Client: The binder covers a patch of loops and helices on a TlpA family protein disulfide reductase, where a tryptophan lies among many acidic side chains.

The target is: MRSTVRSRGSRGALAGLALLVFSLSAQADVTPGSSLPAAAFHTLRGGTITTAELRGKPAVIAFWATWCSTCKAELEHLRQLHARHRADRLRILAVSVDEEREALDAYLAEHPLPFTVCHDPERTAANRFAGDEDLPLTIVADPDGLVRYVGREFNDSTRPALDAAVQALLAPPPAPPAP

The starting minibinder is: QQPPDYDDDFFLPTDEDIERQGPANLRGVLRHFQRRLARHPDPNSPEAQAYREVIARVRRRLAQQ

Predicted starting complex, target first:
């Protein structure tokens, strides 16, 4: 009686379909150190701003909704940052994922924002940054489009990190070490 | 007594905020507060109880859709 066979026939069966699926779903959430993904944001007046057009100065991209209380608290804080730094030194985009434009318009009629508001009702832009639909999602990028901060919460413990990321990008960079 | 700080985690959606939302927004609210509740270090705190109340309201709204 012989049962000595150890079959090793699984080596060539790296699931090629599984690799394709991983490649298609390898659009990972943005992280500090990654580049801004290519995305287009639709402004309330019918214009479009792309992530490529954000280059040249520091940018804050804040994904929010009228139902997201933490997001709205963060937008109030971003209003104060906007007033402190002016639009010519810092870009702020508030990108709403509300499904209905009417809800967004009603909110803004009572709470106007001094920076650009975009509407992403199908999450076409938001999904380029994160796939989990969680809010808030706040990205701080440098003038080269490199992500320097990703915010998933806004409270007393996280607010200083957001502020530090913005302030670091508005200060002169330190000189690099000489070769 | 001091009023709650605007920057605290006590800033919850109003009943009106929830009532105005469509189903996709309501599912977003639900996931948001379920995640916060699951991560809360004290499930018996007033904050955790407030999150459960928001979740229950959103579930009722979704059931009405």
């Amino acid at each position: 009686m012989r049962s000595t066979v150890r079959s090793r026939g699984s080596r060539g069966a790296l699931a090629g379909l599984a690799l394709l699926v991983f490649s298609l779903s390898a659009q990972a959430d943005v992280t500090p150190g990654s580049s801004l993904p290519a995305a287009a944001f639709h402004t309330l007046r019918g214009g479009t701003i792309t992530t490529a057009e954000l280059r040249g100065k520091p940018a804050v991209i804040a994904f929010w909704a009228t139902w997201c209380s933490t997001c709205k608290a963060e937008l109030e804080h971003l209003r104060q940052l906007h007033a402190r730094h002016r639009a010519d030194r810092l870009r702020i985009l508030a990108v709403s994922v509300d499904e209905e434009r009417e809800a967004l318009d009603a909110y803004l009629a009572e709470h106007p924002l001094p920076f650009t508001v975009c509407h992403d009702p199908e999450r076409t832009a938001a999904n380029r940054f994160a796939g989990d639909e969680d809010l808030p999602l706040t990205i701080v990028a440098d003038p080269d489009g490199l992500v320097r901060y990703v915010g998933r919460e806004f409270n007393d413990s996280t607010r200083p990190a957001l502020d530090a990321a913005v302030q670091a990008l508005l200060a002169p960079p330190p000189a690099p070490p000489a070769p | 007594q001091q009023p709650p700080d605007y920057d605290d985690d006590f800033f919850l959606p109003t009943d009106e905020d929830i009532e105005r939302q469509g189903p996709a927004n309501l599912r977003g609210v639900l996931r948001h507060f379920q995640r916060r509740l699951a991560r809360h270090p004290d499930p018996n705190s007033p904050e955790a109880q407030a999150y459960r109340e928001v979740i229950a309201r959103v579930r009722r709204r979704l059931a009405q859709q």

How do they meet?

Consultant: The binder's second helix lies against target W67, with salt bridges to E133 and D134, while its opening loop reaches target S69 and A73. All structures and binding effects here are computational predictions, with no experimental measurements behind them.

Client: Trial 1 makes the binder replacements D5->N and R35->Y. D5 sits near the like charge of target D156, and R35 forms the D134 salt bridge. What happens?

Consultant: The pair is predicted to weaken binding. No reliable pose emerges, so losing the bridge is only a possible cause.

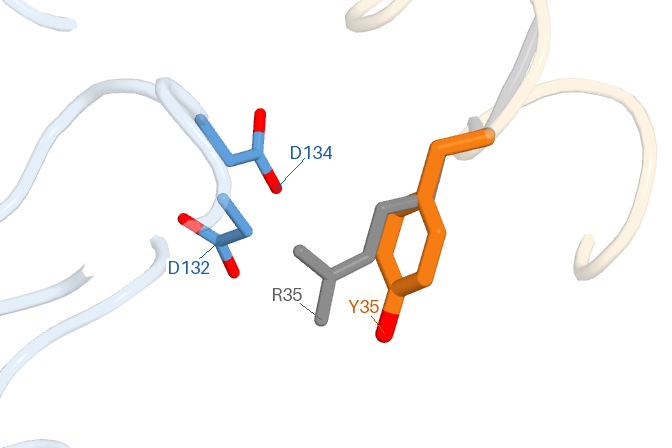
R35->Y near target D132 and D134, overlaid on the earlier pose, with old side chains gray, new ones orange and target residues blue. In every panel, a dashed line is a polar contact in that particular model; a bond that most other predictions lack is treated as absent in the text.

Client: Trial 2 tries D9->E in the loop and G28->R in the second helix. The originals only graze target N155 and W67, respectively.

Consultant: This scores below the starting design, which remains the running best. Its placement is too uncertain for contacts to explain why.

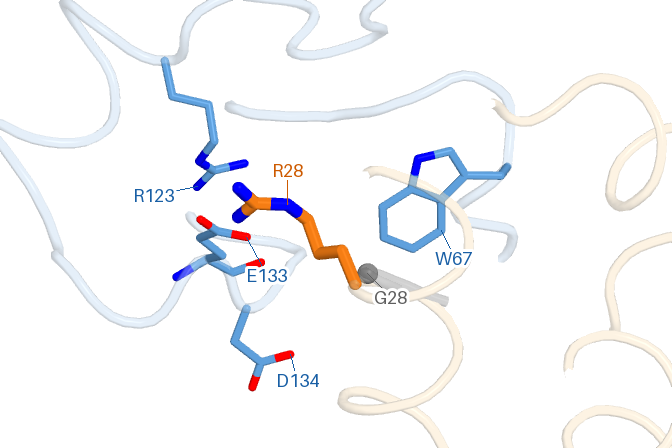
G28->R overlaid on the earlier pose, near target W67, R123, E133 and D134.

Client: Trial 3 is V29->A, where the second helix rests on target W67.

Consultant: It is predicted to strengthen binding greatly and becomes the running best. Alanine still touches W67, and binder D9 gains contacts with target N155 and D156, although binder Y6 leaves A73. The smaller side chain probably lets the helix settle better against the tryptophan.

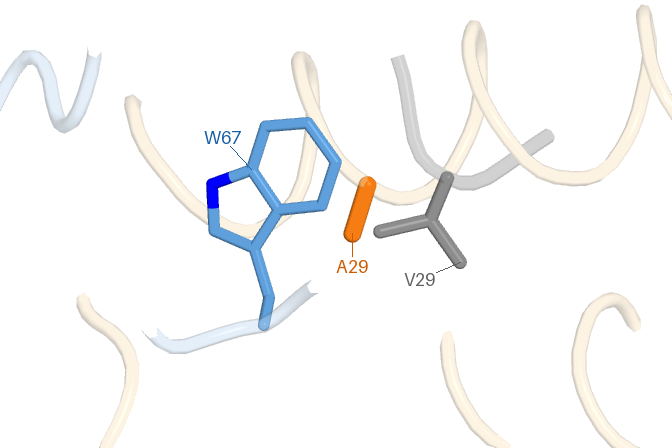
V29->A beside target W67.

Client: Trial 4 takes G28->R alone, at the glycine that skims target W67.

Consultant: That is predicted to impair binding, so it is dropped. The arginine lies against W67 and pairs with target E99, but approaches positively charged R123. Binder R31 loses its own bridge to E99, suggesting that the two arginines compete.

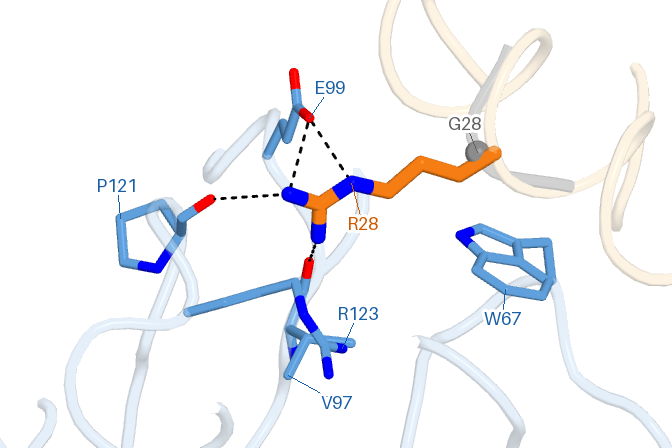
G28->R with target W67, V97, E99, P121 and R123.

Client: Trial 5 combines F11->R and R36->Y. In the running best, loop residue F11 nestles against target S69, T70, A73 and F154, while helical R36 bridges to E153 and hydrogen-bonds to the L135 backbone.

Consultant: The variant scores far below the running best. R11 merely brushes S69 and T70, and Y36 finds no lasting partner. A charge probably suits the phenylalanine's largely uncharged site poorly, though either replacement could contribute.

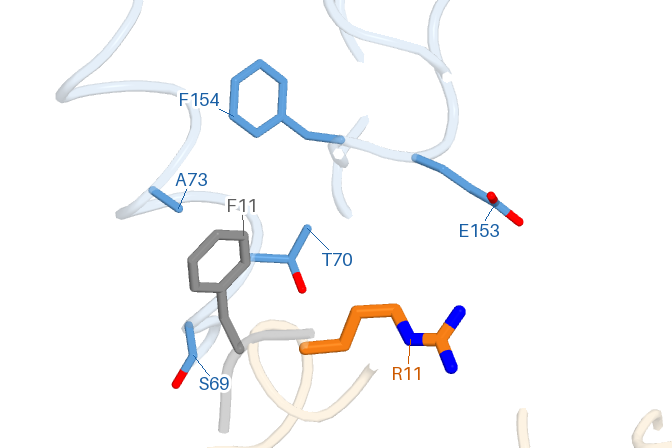
F11->R with target S69, T70, A73, E153 and F154.

Client: Trial 6 is A29->Q, at the alanine touching target W67.

Consultant: Binding is predicted to weaken sharply, and no dependable pose results. Since alanine also outscores valine, space here seems tight.

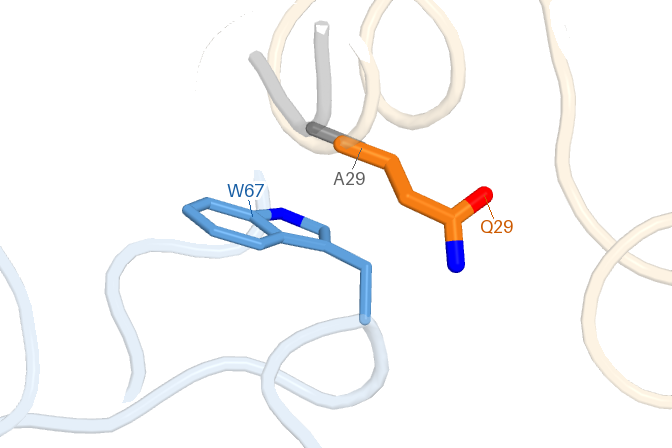
A29->Q beside target W67.

Client: Trial 7 brings N25->D, G28->R, H32->F and E53->D. In the second helix, N25 contacts target W67 and D98 through E100, G28 grazes W67, and H32 touches W67 and L135. E53, in the third helix, has no regular partner.

Consultant: Together they are predicted to improve binding, and all four enter the running best. The pose shifts: D25 hydrogen-bonds to W67, R28 pairs with E133, F32 covers W67, C68 and T70, and D53 stays unengaged. Binder F11 now reaches target K72 and E76. Different neighbors may explain why R28 is tolerated here, but no single replacement can take the credit.

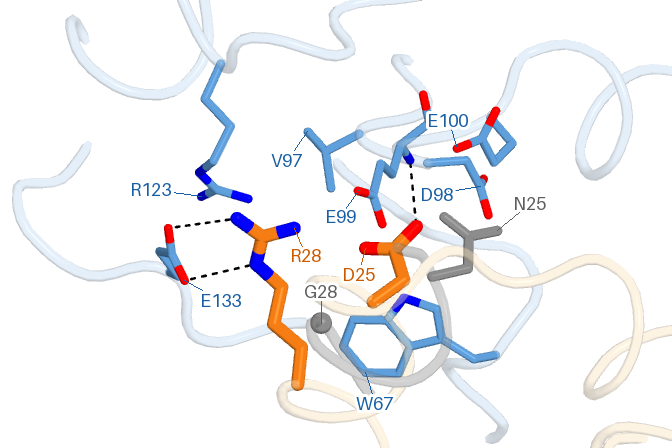
N25->D and G28->R with target W67, V97, D98, E99, E100, R123 and E133.

Client: Trial 8 makes D9->N, F11->G, Q21->N and F32->E. D9 now lacks a steady contact, F11 lies along target S69, K72, A73 and E76, Q21 hydrogen-bonds to T66 and touches W67, and F32 covers W67, C68 and T70.

Consultant: This set is predicted to impair binding severely. In a shifted pose, G11 keeps only a backbone hydrogen bond to K72, E32 touches only W67, N21 makes glancing contacts and N9 has no stable ones. Removing two aromatic rings probably costs much of the packing.

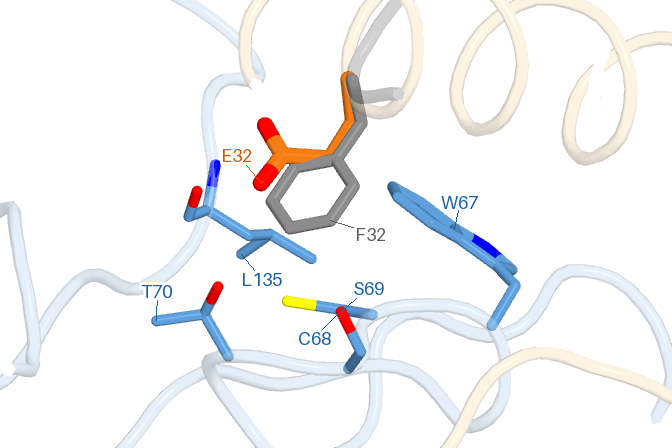
F32->E with target W67, C68, S69, T70 and L135.

Client: Trial 9 applies just F11->G and F32->E, at the rings that meet target S69 and W67, respectively.

Consultant: It also scores far below the running best, so these two suffice for a large loss. Their contacts shrink as before, and binder D25 again loses its hydrogen bond to W67. Glycine has no side chain to pack, and glutamate adds charge beside a nonpolar ring, but their shares cannot be separated.

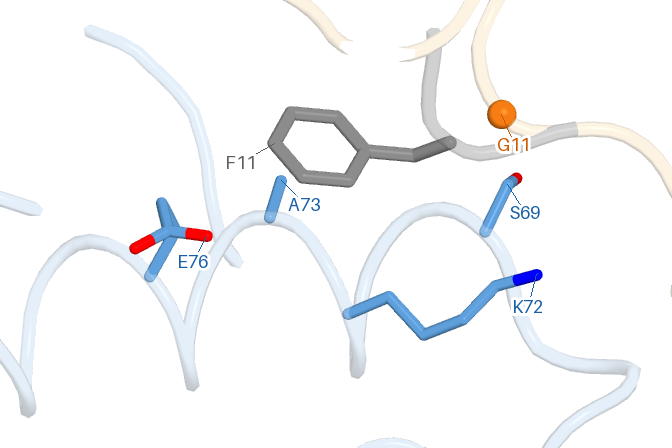
F11->G with target S69, K72, A73 and E76.

Client: Trial 10 pairs D9->N with F10->K, at loop positions with no consistent target contact.

Consultant: The pair is predicted to strengthen binding and joins the running best. Neither new residue engages the target, but binder D8 now hydrogen-bonds to S69 and touches T70. The effect looks indirect, perhaps from a rearranged loop or less negative charge near an acidic surface.

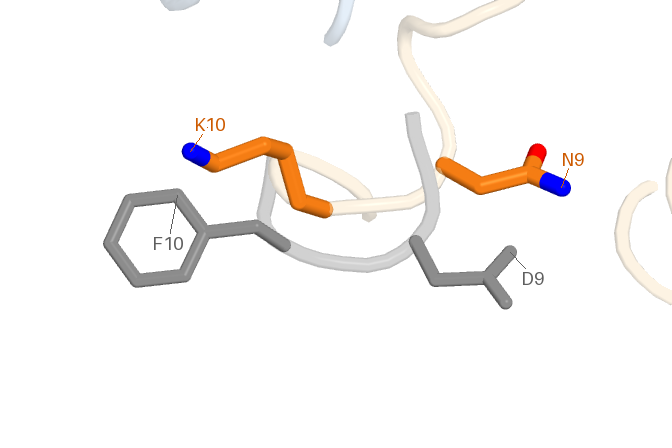
D9->N and F10->K, with no target residue near enough to draw.

Client: Trial 11 is R28->Q with A29->I. Both originals touch target W67, and R28 also meets R123 and bridges to E133.

Consultant: A large weakening of binding is predicted. Both new residues reach W67, with Q28 hydrogen-bonding to it, but the pose moves, the bridge disappears and binder D8 loses its contacts. Crowding by isoleucine would fit the earlier results at 29, though the lost arginine may matter too.

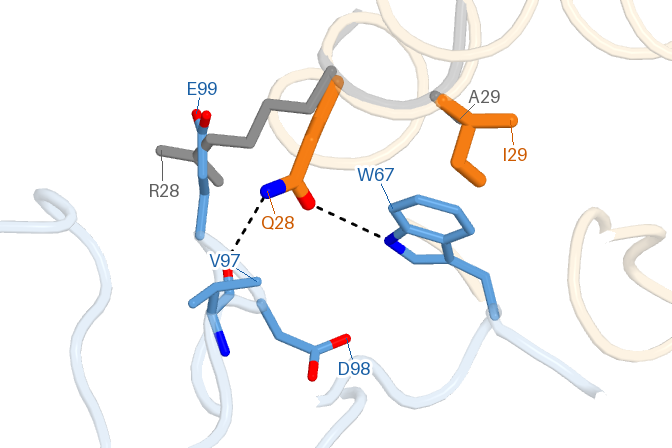
R28->Q and A29->I with target W67, V97, D98 and E99, the old binder overlaid on the new pose.

Client: Trial 12 makes D17->I, D25->I, R28->I and R36->S. D17, in the first helix, bridges to target K72, R28 to E133 and R36 to E153, while D25 hydrogen-bonds to W67 and E99.

Consultant: The result scores far below the running best. Each isoleucine touches W67 and S36 loses contact, while binder R39 picks up E153. Nonpolar bulk apparently cannot stand in for the lost polar pairings.

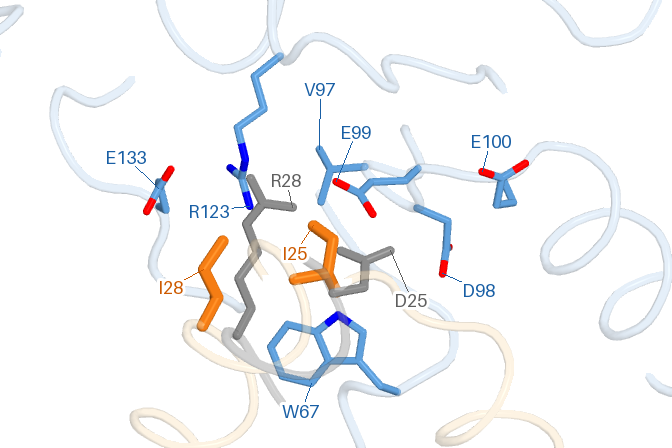
D25->I and R28->I with target W67, V97, D98, E99, E100, R123 and E133.

Client: Trial 13 is R36->Q alone. The arginine rests on target T70 besides pairing with E153.

Consultant: Predicted binding is essentially unchanged, and the running best keeps R36. Glutamine only brushes T70, but binder R39 takes over the E153 bridge, which probably compensates.

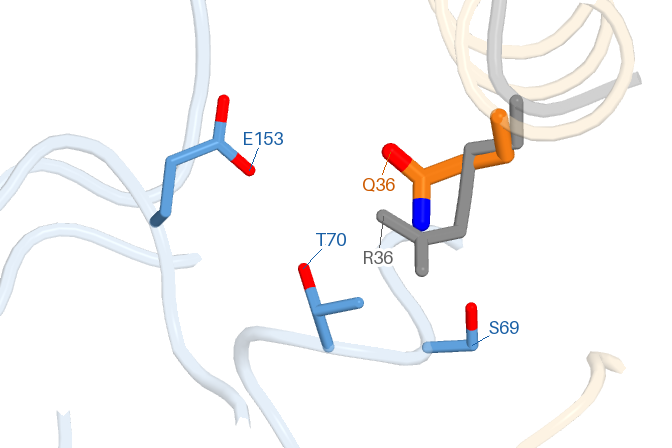
R36->Q with target S69, T70 and E153.

Client: Trial 14 combines R28->A and F32->M. Both originals lie on target W67, with R28 also reaching R123 and E133, and F32 reaching C68 and T70.

Consultant: These are predicted to impair binding heavily. A28 retains only W67, M32 misses T70, and binder P13 and Q21 come off W67. Thinner coverage of the tryptophan and the missing E133 bridge are both plausible causes.

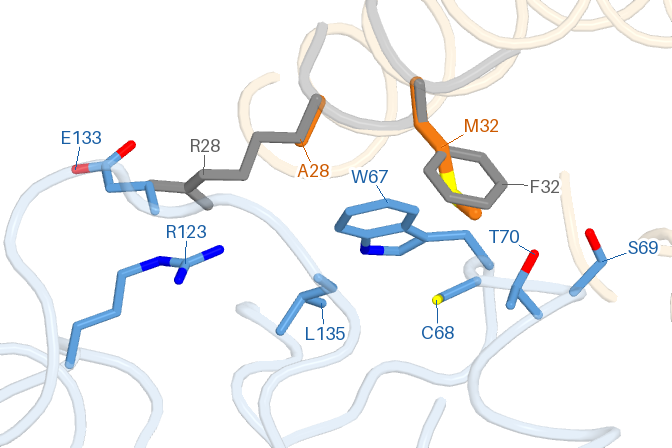
F32->M and R28->A with target W67, C68, S69, T70, R123, E133 and L135.

Client: Trial 15 is D25->N. The aspartate hydrogen-bonds to target W67 and the E99 backbone, while sitting close to the negative charges of D98 and E99.

Consultant: It scores far below the running best. Asparagine still touches W67 but loses the hydrogen bonds, and binder A24 loses its backbone bond to E99. Aspartate is the stronger hydrogen-bond acceptor, which likely outweighs the nearby repulsion in this pose.

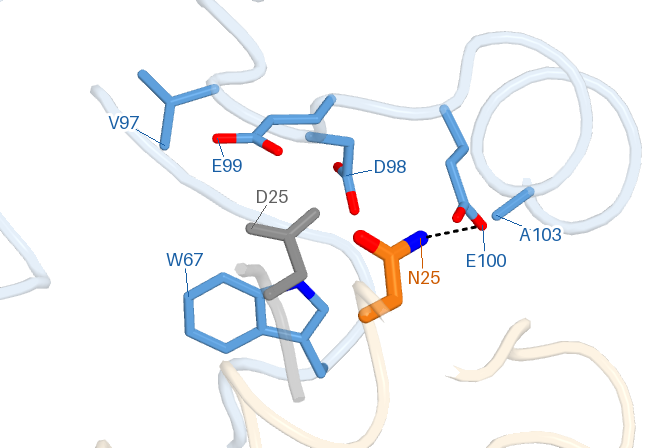
D25->N with target W67, V97, D98, E99, E100 and A103.

Client: Which design is best overall?

Consultant: The one from trial 10, carrying D9->N, F10->K, N25->D, G28->R, V29->A, H32->F and E53->D. It scores far above the start, with a confidently modelled interface.

Its sequence is: QQPPDYDDNKFLPTDEDIERQGPADLRRALRFFQRRLARHPDPNSPEAQAYRDVIARVRRRLAQQ

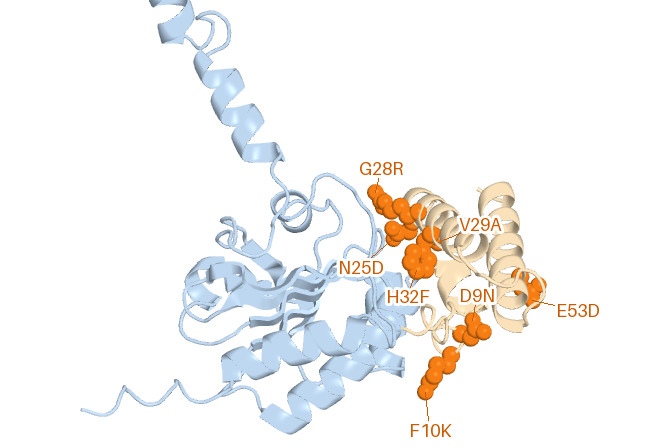
The final complex, with the target pale blue, the binder pale orange and side chains that differ from the start as orange spheres.

Client: What does this target want from a binder?

Consultant: The predictions favor close packing around target W67, with a small alanine at binder position 29 and, in the final pose, a hydrogen-bonding aspartate at 25. Single replacements support both. Evidence from combined replacements favors phenylalanine at 32 over target W67, C68 and T70, and at 11 along the helix from S69 to E76.

Binder arginines at 28, 31 and 35 meet target E133 and D134, though R28 appears to depend on its neighbors. Position 36 accepts glutamine, with R39 available for E153. The predictions argue against enlarging 29, neutralizing 25, removing both aromatic rings or trading the polar pairings wholesale for hydrophobic bulk.